# Designing a minibinder against an antibiotic biosynthesis monooxygenase

The target is an antibiotic biosynthesis monooxygenase from a Chloroflexota bacterium.

Target sequence: MVCLIFRAKAKPGKEDEAVKAMTKMAETVQAQEPGALAYVLHRLQEDPSTIVLYEQYADDAAFQGHTGTSHMGEMRSAFADLFDTTQVKVERLEHVAGFTRGEPS

Starting binder: NHKEDKELAKDLKKVLKKAEKIEKEGKSDFSKVIRDLKKLIKEFKDNKKLVKDIKILLSSARNAHNSPYFAAWLLVHNIKQLIKKLKKESQ

Here is the predicted structure of the unmutated complex.
Amino acid sequence: MVCLIFRAKAKPGKEDEAVKAMTKMAETVQAQEPGALAYVLHRLQEDPSTIVLYEQYADDAAFQGHTGTSHMGEMRSAFADLFDTTQVKVERLEHVAGFTRGEPS
Amino acid sequence: NHKEDKELAKDLKKVLKKAEKIEKEGKSDFSKVIRDLKKLIKEFKDNKKLVKDIKILLSSARNAHNSPYFAAWLLVHNIKQLIKKLKKESQ
Repeated sequence: MVCLIFRAKAKPGKEDEAVKAMTKMAETVQAQEPGALAYVLHRLQEDPSTIVLYEQYADDAAFQGHTGTSHMGEMRSAFADLFDTTQVKVERLEHVAGFTRGEPS
Repeated sequence: NHKEDKELAKDLKKVLKKAEKIEKEGKSDFSKVIRDLKKLIKEFKDNKKLVKDIKILLSSARNAHNSPYFAAWLLVHNIKQLIKKLKKESQ
């Protein structure tokens, strides 16, 4: 299991466009990558220019596959126009415990 | 000053070659790049502007080491951008 936090700061004036692009990315990952177990996009309340993304992949092969997709290539091409590439942080996590609740049936 | 900008740009071209090779090969071990950047911070310690710039690259190199692929692409991009900046400022 590969777990990570991806944090990036949008360029001034690009905040909404950056969130829109990341939202489309999350929808594409959900639709096309069954090995992506979580891809949860957040915006910091104290600094709405900063996004925080929790990612979880079934294994290293799923994570490597994610980074090689055509939609990741498209994100690479757009990233420097939307985000300050010098204000990115990536933290690899060890999963310890926890849950998410689904909607009630 | 211009001399230190040129010196750092030259050293960063060597770091860039190492980072590009690791990124192209899909490898995950950026330890040598991290060590090189730490060495550059020590070399330029009296130049606060350059130390700040190199520390940004060090943070980027740690991202690439922890989670390669996309962060490796960003590291390569960030090194190239600093080299361009240093060339412009050294004129």

All structures and binding effects described here are predicted by computation, and none has been measured.

## Helix 4 and the loop before it

Trial 1. The starting binder is our template, the design on which changes are made and against which they are judged. What does Leu74→Met + Asn78→Thr do to it?

Result: Predicted affinity is far lower. In the template, Leu74 rests against target Phe79, Thr85 and Val88, while Asn78 hydrogen-bonds to Thr85, including its backbone. The variant cannot be placed reliably on the target, so its contacts offer no explanation.

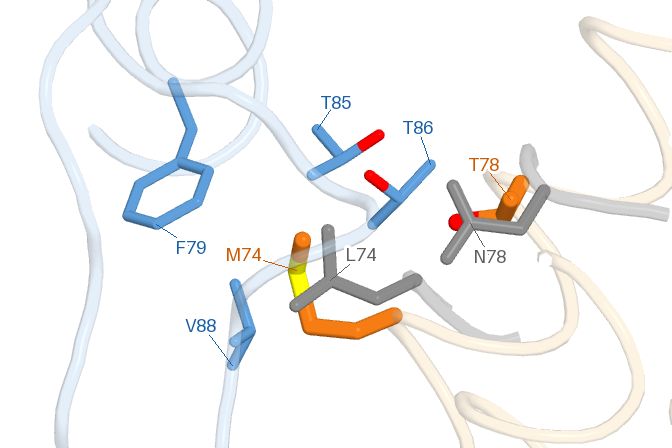
Leu74→Met + Asn78→Thr near target Phe79, Thr85 and Val88, with old side chains gray, new ones orange and target residues blue. These views use one predicted model apiece and draw its polar contacts as dashes; only those that persist from model to model count as bonds in the text.

Trial 2. What about Ile56→Tyr + Ser67→Met?

Result: Predicted affinity is lower. Binder position 56 still touches target Thr86, and Met67 adds target Phe6 and Phe63 to serine's contact with Val90. Binder Tyr69 loses Phe63, however, so methionine may be crowding its neighbour.

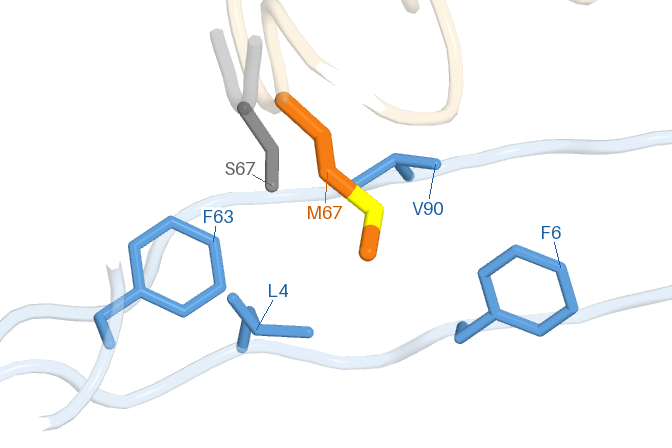
Ser67→Met beside target Leu4, Phe6, Phe63 and Val90.

Trial 3. How does Tyr69→Lys + Trp73→Phe fare?

Result: The pair lowers predicted affinity. Phe73 keeps tryptophan's contact with target Arg76. Tyr69 lies across target Phe63, Gln64 and Thr67, whereas lysine retains only Thr67, suggesting that a broad ring covers this surface better.

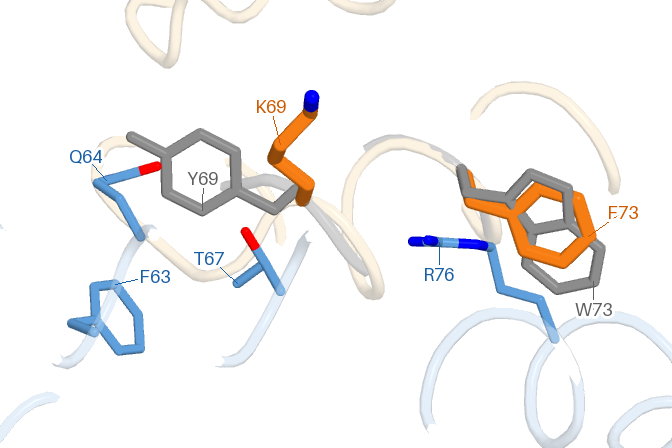
Tyr69→Lys + Trp73→Phe with target Phe63, Gln64, Thr67 and Arg76.

## The hydrophobic patch and its borders

Trial 4. What follows from Phe70→Gln + Leu74→Lys?

Result: Predicted affinity is much lower, and no dependable bound arrangement emerges. The template's Phe70, on helix 4, sits among target Phe6, Met72, Arg76 and Phe79. Polar replacements for it and Leu74 would probably shed water here for little return.

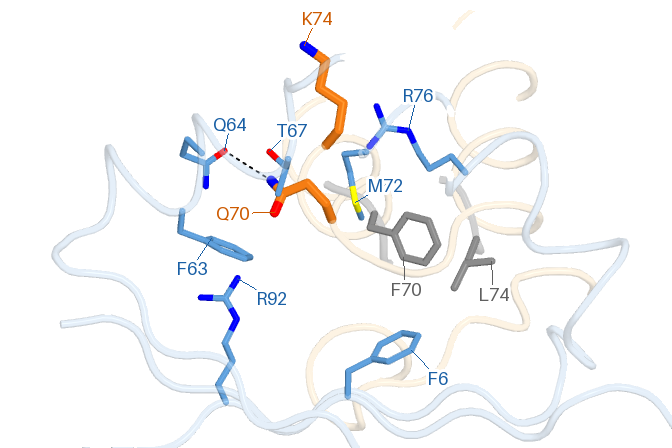
Phe70→Gln + Leu74→Lys with target Phe6, Phe63, Met72 and Arg76.

Trial 5. Where does Asn63→His + Phe70→Arg take us?

Result: To far lower predicted affinity. Arg70 forms a salt bridge with target Glu55 and a hydrogen bond to His66, but leaves Met72, Arg76 and Phe79. On binder helix 3, histidine loses Asn63's hydrogen bonds to the target backbone at Val88 and Val90. Either loss could matter.

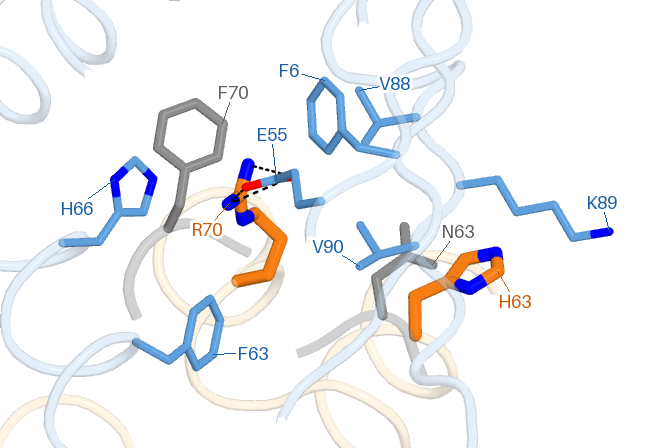
Asn63→His + Phe70→Arg near target Glu55, His66, Val88 and Val90.

Trial 6. And Phe70→Tyr + Leu74→Ile?

Result: Predicted affinity is about the same, and the template stays. Tyr70 keeps target Phe6 and Met72, trades Arg76 and Phe79 for Phe63 and Val90, and hydrogen-bonds to Glu55. Ile74 touches only target Val88, while binder Trp73 picks up Phe79. Gains and losses may balance.

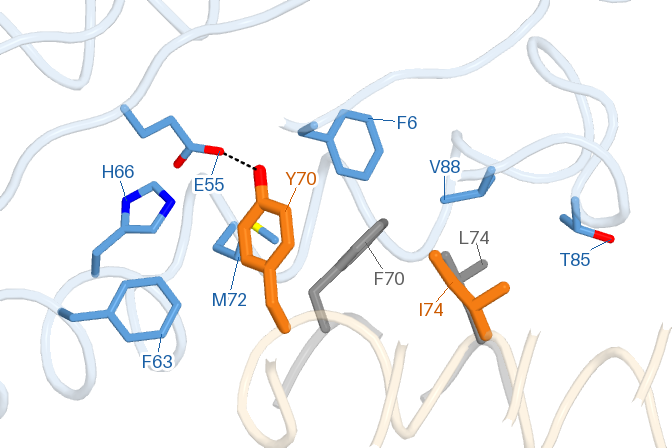
Phe70→Tyr + Leu74→Ile among target Phe6, Glu55, Met72 and Val88.

Trial 7. What would you expect from Ser67→Ala + Phe70→Lys?

Result: This variant has lower predicted affinity. Ala67 touches target Val90, as serine does. Lys70 pairs its charge with target Glu55 but gives up Arg76 and Phe79, so a salt bridge may not repay the missing ring.

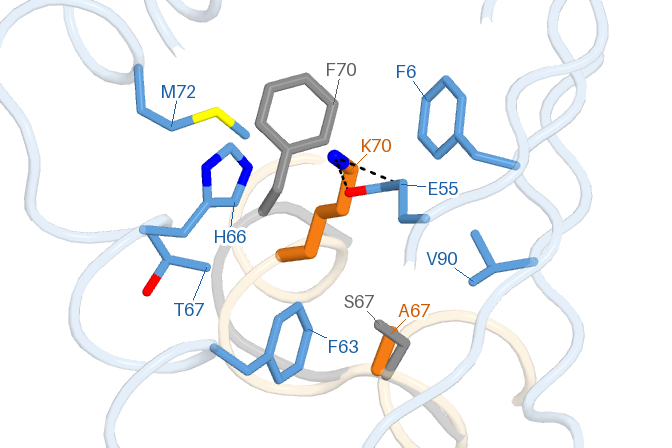
Ser67→Ala + Phe70→Lys with target Phe6, Glu55, Met72 and Val90.

Trial 8. How does the template respond to Ile56→Leu + Leu74→Phe?

Result: With much lower predicted affinity. Leu56 stays on target Thr86, and Phe74 adds target Phe6 to leucine's partners. Yet binder Asn63, Tyr69 and Phe70 lose their packing against target Val90, Thr67 and Phe79, respectively. The bulkier ring may be unseating them.

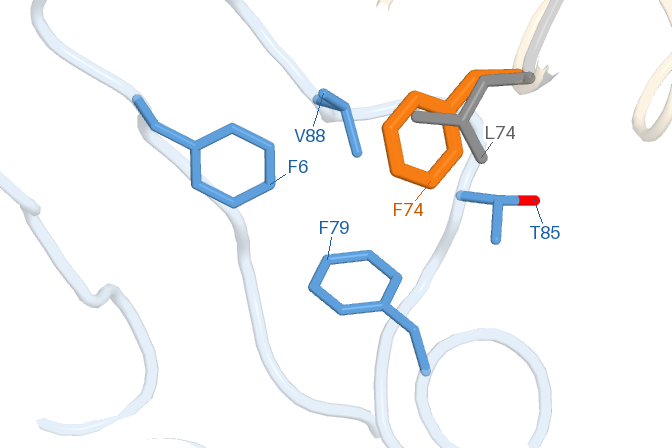
Leu74→Phe among target Phe6, Phe79, Thr85 and Val88.

## Along the target strand

Trial 9. What happens with Asn63→Tyr + Asn78→Lys?

Result: Predicted affinity ends up far lower, with no trustworthy model of the complex. Both of the template's asparagines hydrogen-bond to the target backbone, a job that longer side chains plausibly cannot do from the same distance.

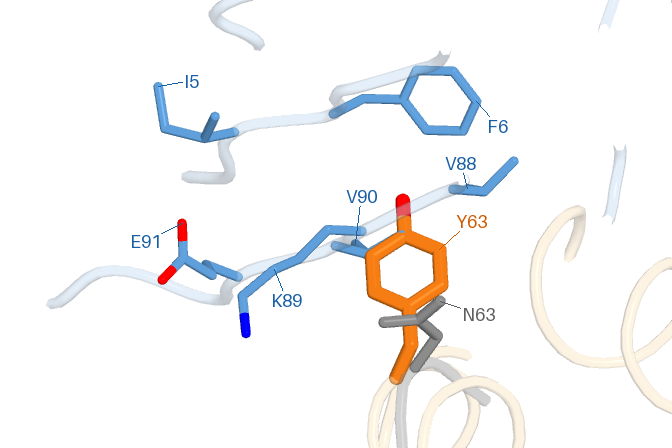
Asn63→Tyr laid onto the template's pose, beside target Val88, Lys89 and Val90.

Trial 10. What if the pair is Asn63→Tyr + Leu74→Arg?

Result: Again predicted affinity is far lower, and the binder's placement is uncertain. The changes remove the amide that bonds to the strand and put a charge where leucine meets target Phe79 and Val88. Both are likely costs.

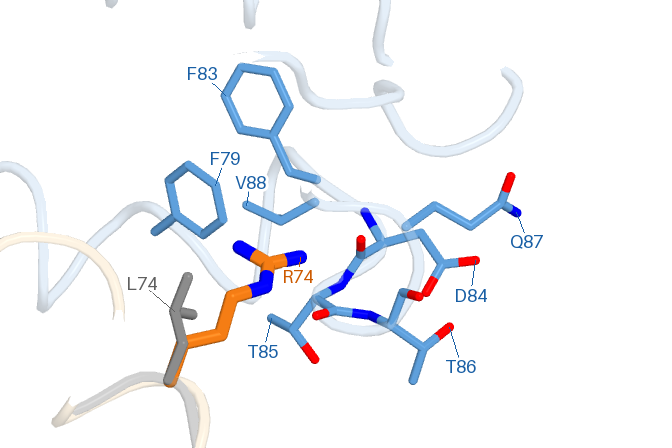
Leu74→Arg laid onto the template's pose, near target Phe79, Thr85 and Val88.

Trial 11. How about Ser59→Asn + Ser67→Ala?

Result: Predicted affinity is higher, and this design becomes the template. Ser59 on helix 3 has no steady target contact, but asparagine reaches the backbone of target Val88 with a hydrogen bond. Ala67 shifts from target Val90 to Leu4 and Phe63, a nonpolar setting suited to a methyl group. We cannot separate the two contributions.

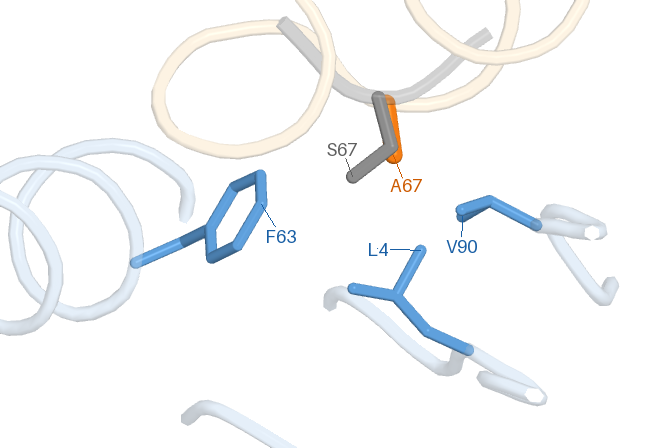
Ser67→Ala with target Leu4, Phe63 and Val90.

## The face of helix 4 and the adjoining loop

Trial 12. What comes of Ala71→His + His77→Tyr?

Result: The pair gives higher predicted affinity, and both changes join the template. Ala71 only grazes target Val90, whereas histidine lies against it and Phe6. Tyr77 keeps target Thr85 and adds Ala80. Binder Ala67 regains Val90, while Phe70 loses Phe6. The larger side chains probably fill spare room.

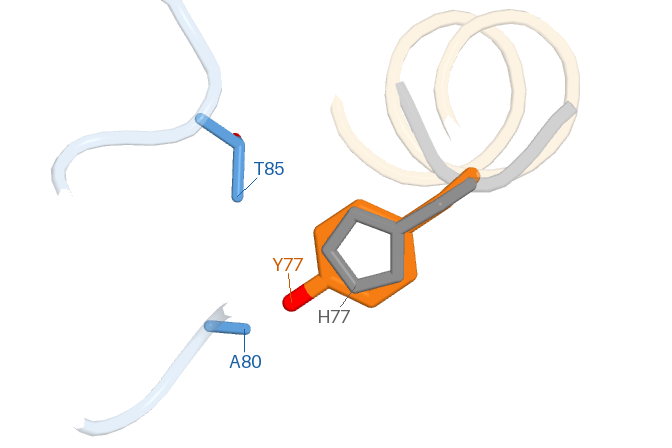
His77→Tyr beside target Ala80 and Thr85.

Trial 13. What does Leu74→Ile + Asn78→Leu do?

Result: It leaves predicted affinity far lower. Ile74 holds target Phe79 but loses Thr85 and Val88. Leu78 touches target Thr85 and Thr86 without asparagine's hydrogen bonds. Trial 6 tolerates Ile74, which casts suspicion on Leu78, though the surrounding residues differ.

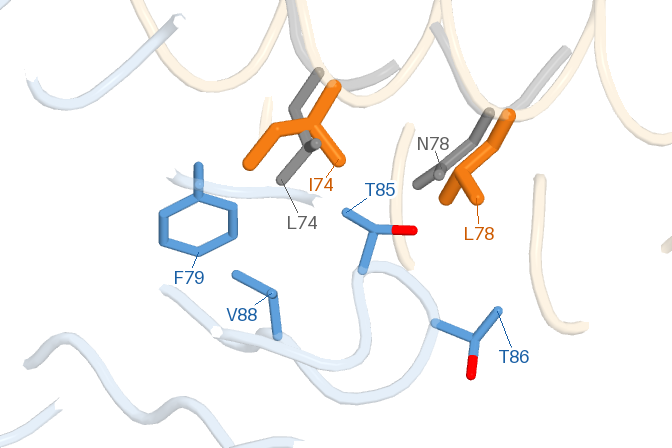
Leu74→Ile + Asn78→Leu with target Phe79, Thr85, Thr86 and Val88.

Trial 14. How does Tyr69→Leu + Phe70→Met compare?

Result: Its predicted affinity is much lower. Leu69 loses target Phe63, and Met70 moves from target Met72, Arg76 and Phe79 to Phe63 and Thr67. Hydrophobicity alone apparently cannot stand in for this pair of rings.

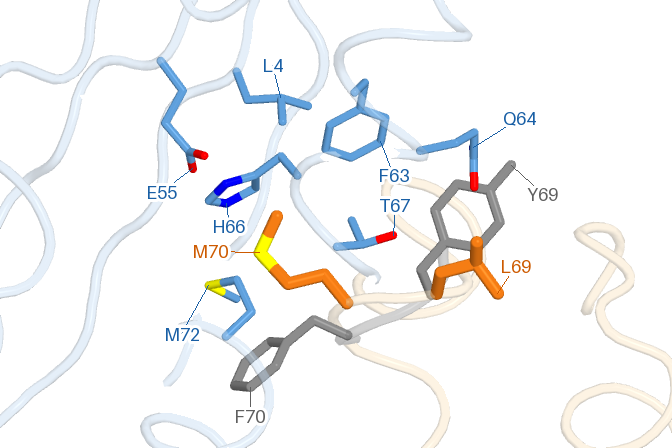
Tyr69→Leu + Phe70→Met near target Phe63, Gln64, Thr67 and Met72.

Trial 15. What is your guess for Pro68→Asp + Phe70→Leu?

Result: Predicted affinity is far lower. Pro68 only brushes target Phe63, while aspartate contacts it and Thr67. But Leu70 loses target Phe79, and binder Asn66 loses a hydrogen bond to the backbone of target Val90. Removing proline may also loosen the loop.

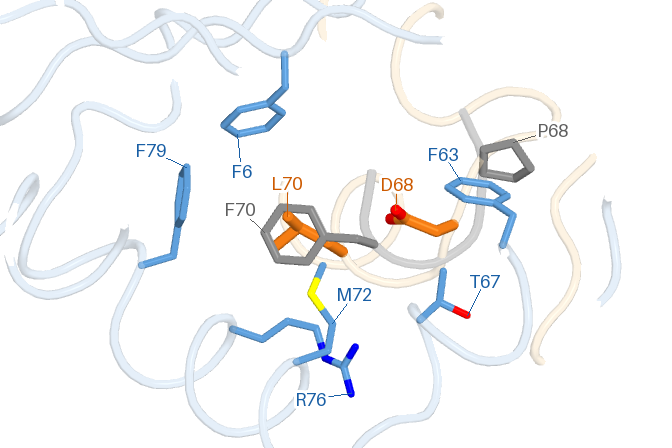
Pro68→Asp + Phe70→Leu with target Phe63, Thr67, Met72 and Phe79.

## Where helix 3 meets the loop

Trial 16. Which way does Asn63→Tyr + Phe70→Ile go?

Result: Toward much lower predicted affinity. Tyr63 keeps only target Lys89, and binder positions 59, 63 and 66 all lose their hydrogen bonds to the strand. Ile70 exchanges phenylalanine's partners for target Phe63 alone, so both regions appear disturbed.

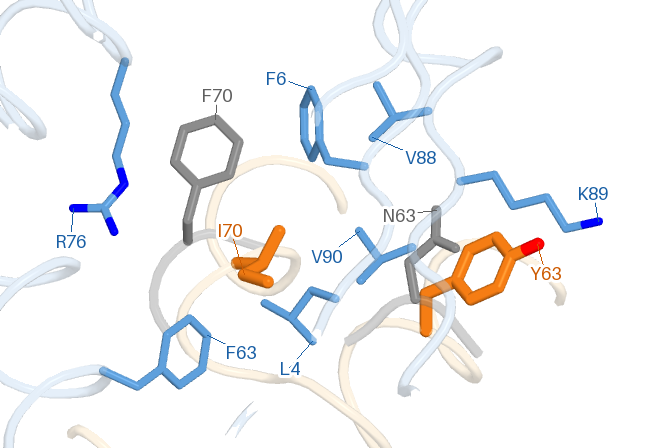
Asn63→Tyr + Phe70→Ile near target Phe63, Val88, Lys89 and Val90.

Trial 17. What do we get from Asn63→Asp + Pro68→Tyr?

Result: Lower predicted affinity. Asp63 gains a salt bridge to target Lys89 and keeps the backbone bond to Val90, but loses that to Val88, plausibly because aspartate lacks the amide's hydrogen-bond donor. Tyr68 merely skims target Arg92, and binder Asn66 loses its bond to Val90.

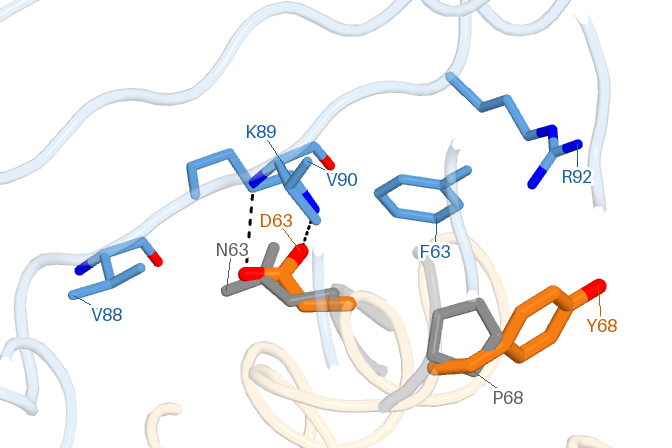
Asn63→Asp + Pro68→Tyr with target Val88, Lys89, Val90 and Arg92.

Trial 18. What is the effect of Tyr69→Arg + Phe70→Ile?

Result: Predicted affinity is far lower. Of tyrosine's contacts, Arg69 retains just a faint one with target Thr67, and Ile70 loses target Phe79. New hydrogen bonds from the binder backbone to target Arg92 do not seem to compensate.

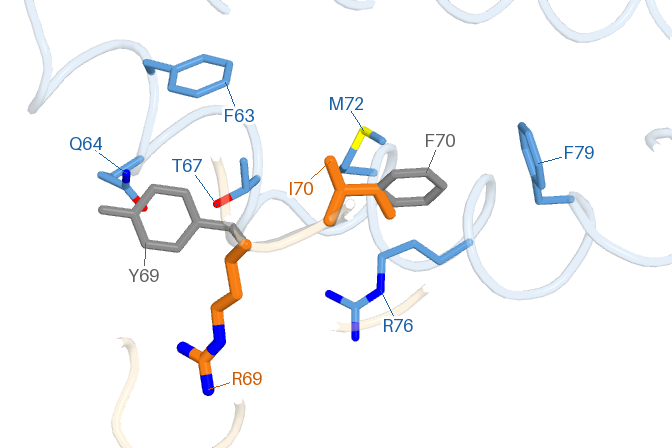
Tyr69→Arg + Phe70→Ile among target Phe63, Thr67, Met72, Arg76 and Phe79.

## The whole interface

The best design overall comes from trial 12. It carries Ser59→Asn + Ser67→Ala + Ala71→His + His77→Tyr, with higher predicted affinity than the start and a confidently modelled interface.

Final binder: NHKEDKELAKDLKKVLKKAEKIEKEGKSDFSKVIRDLKKLIKEFKDNKKLVKDIKILLNSARNAHNAPYFHAWLLVYNIKQLIKKLKKESQ

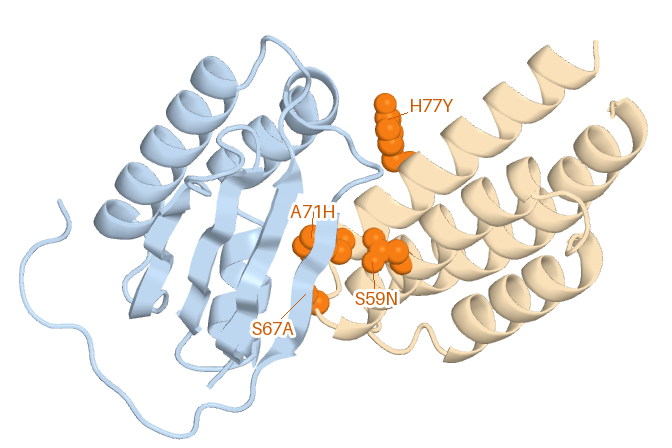
The final complex, with the target pale blue, the binder pale orange and side chains that differ from the start as orange spheres.

What does this target want? The predictions favor asparagines that hydrogen-bond to its backbone: binder positions 59, 63 and 66 along target Val88 and Val90, and position 78 at target Thr85. They favor aromatic rings at binder positions 69 and 70, the first across target Phe63, Gln64 and Thr67, the second against Met72, Arg76 and Phe79, with binder Trp73 also on Arg76. A medium-sized hydrophobic side chain such as leucine suits binder position 74. A small Ala67 and the larger His71 and Tyr77 complete the binder's surface.

Because the changes come in pairs, these preferences for single positions are inferences. The predictions argue against replacing the binder's amides at 63 and 78, putting a charge or a large ring at 74, and giving up the rings at 69 and 70, even for a salt bridge.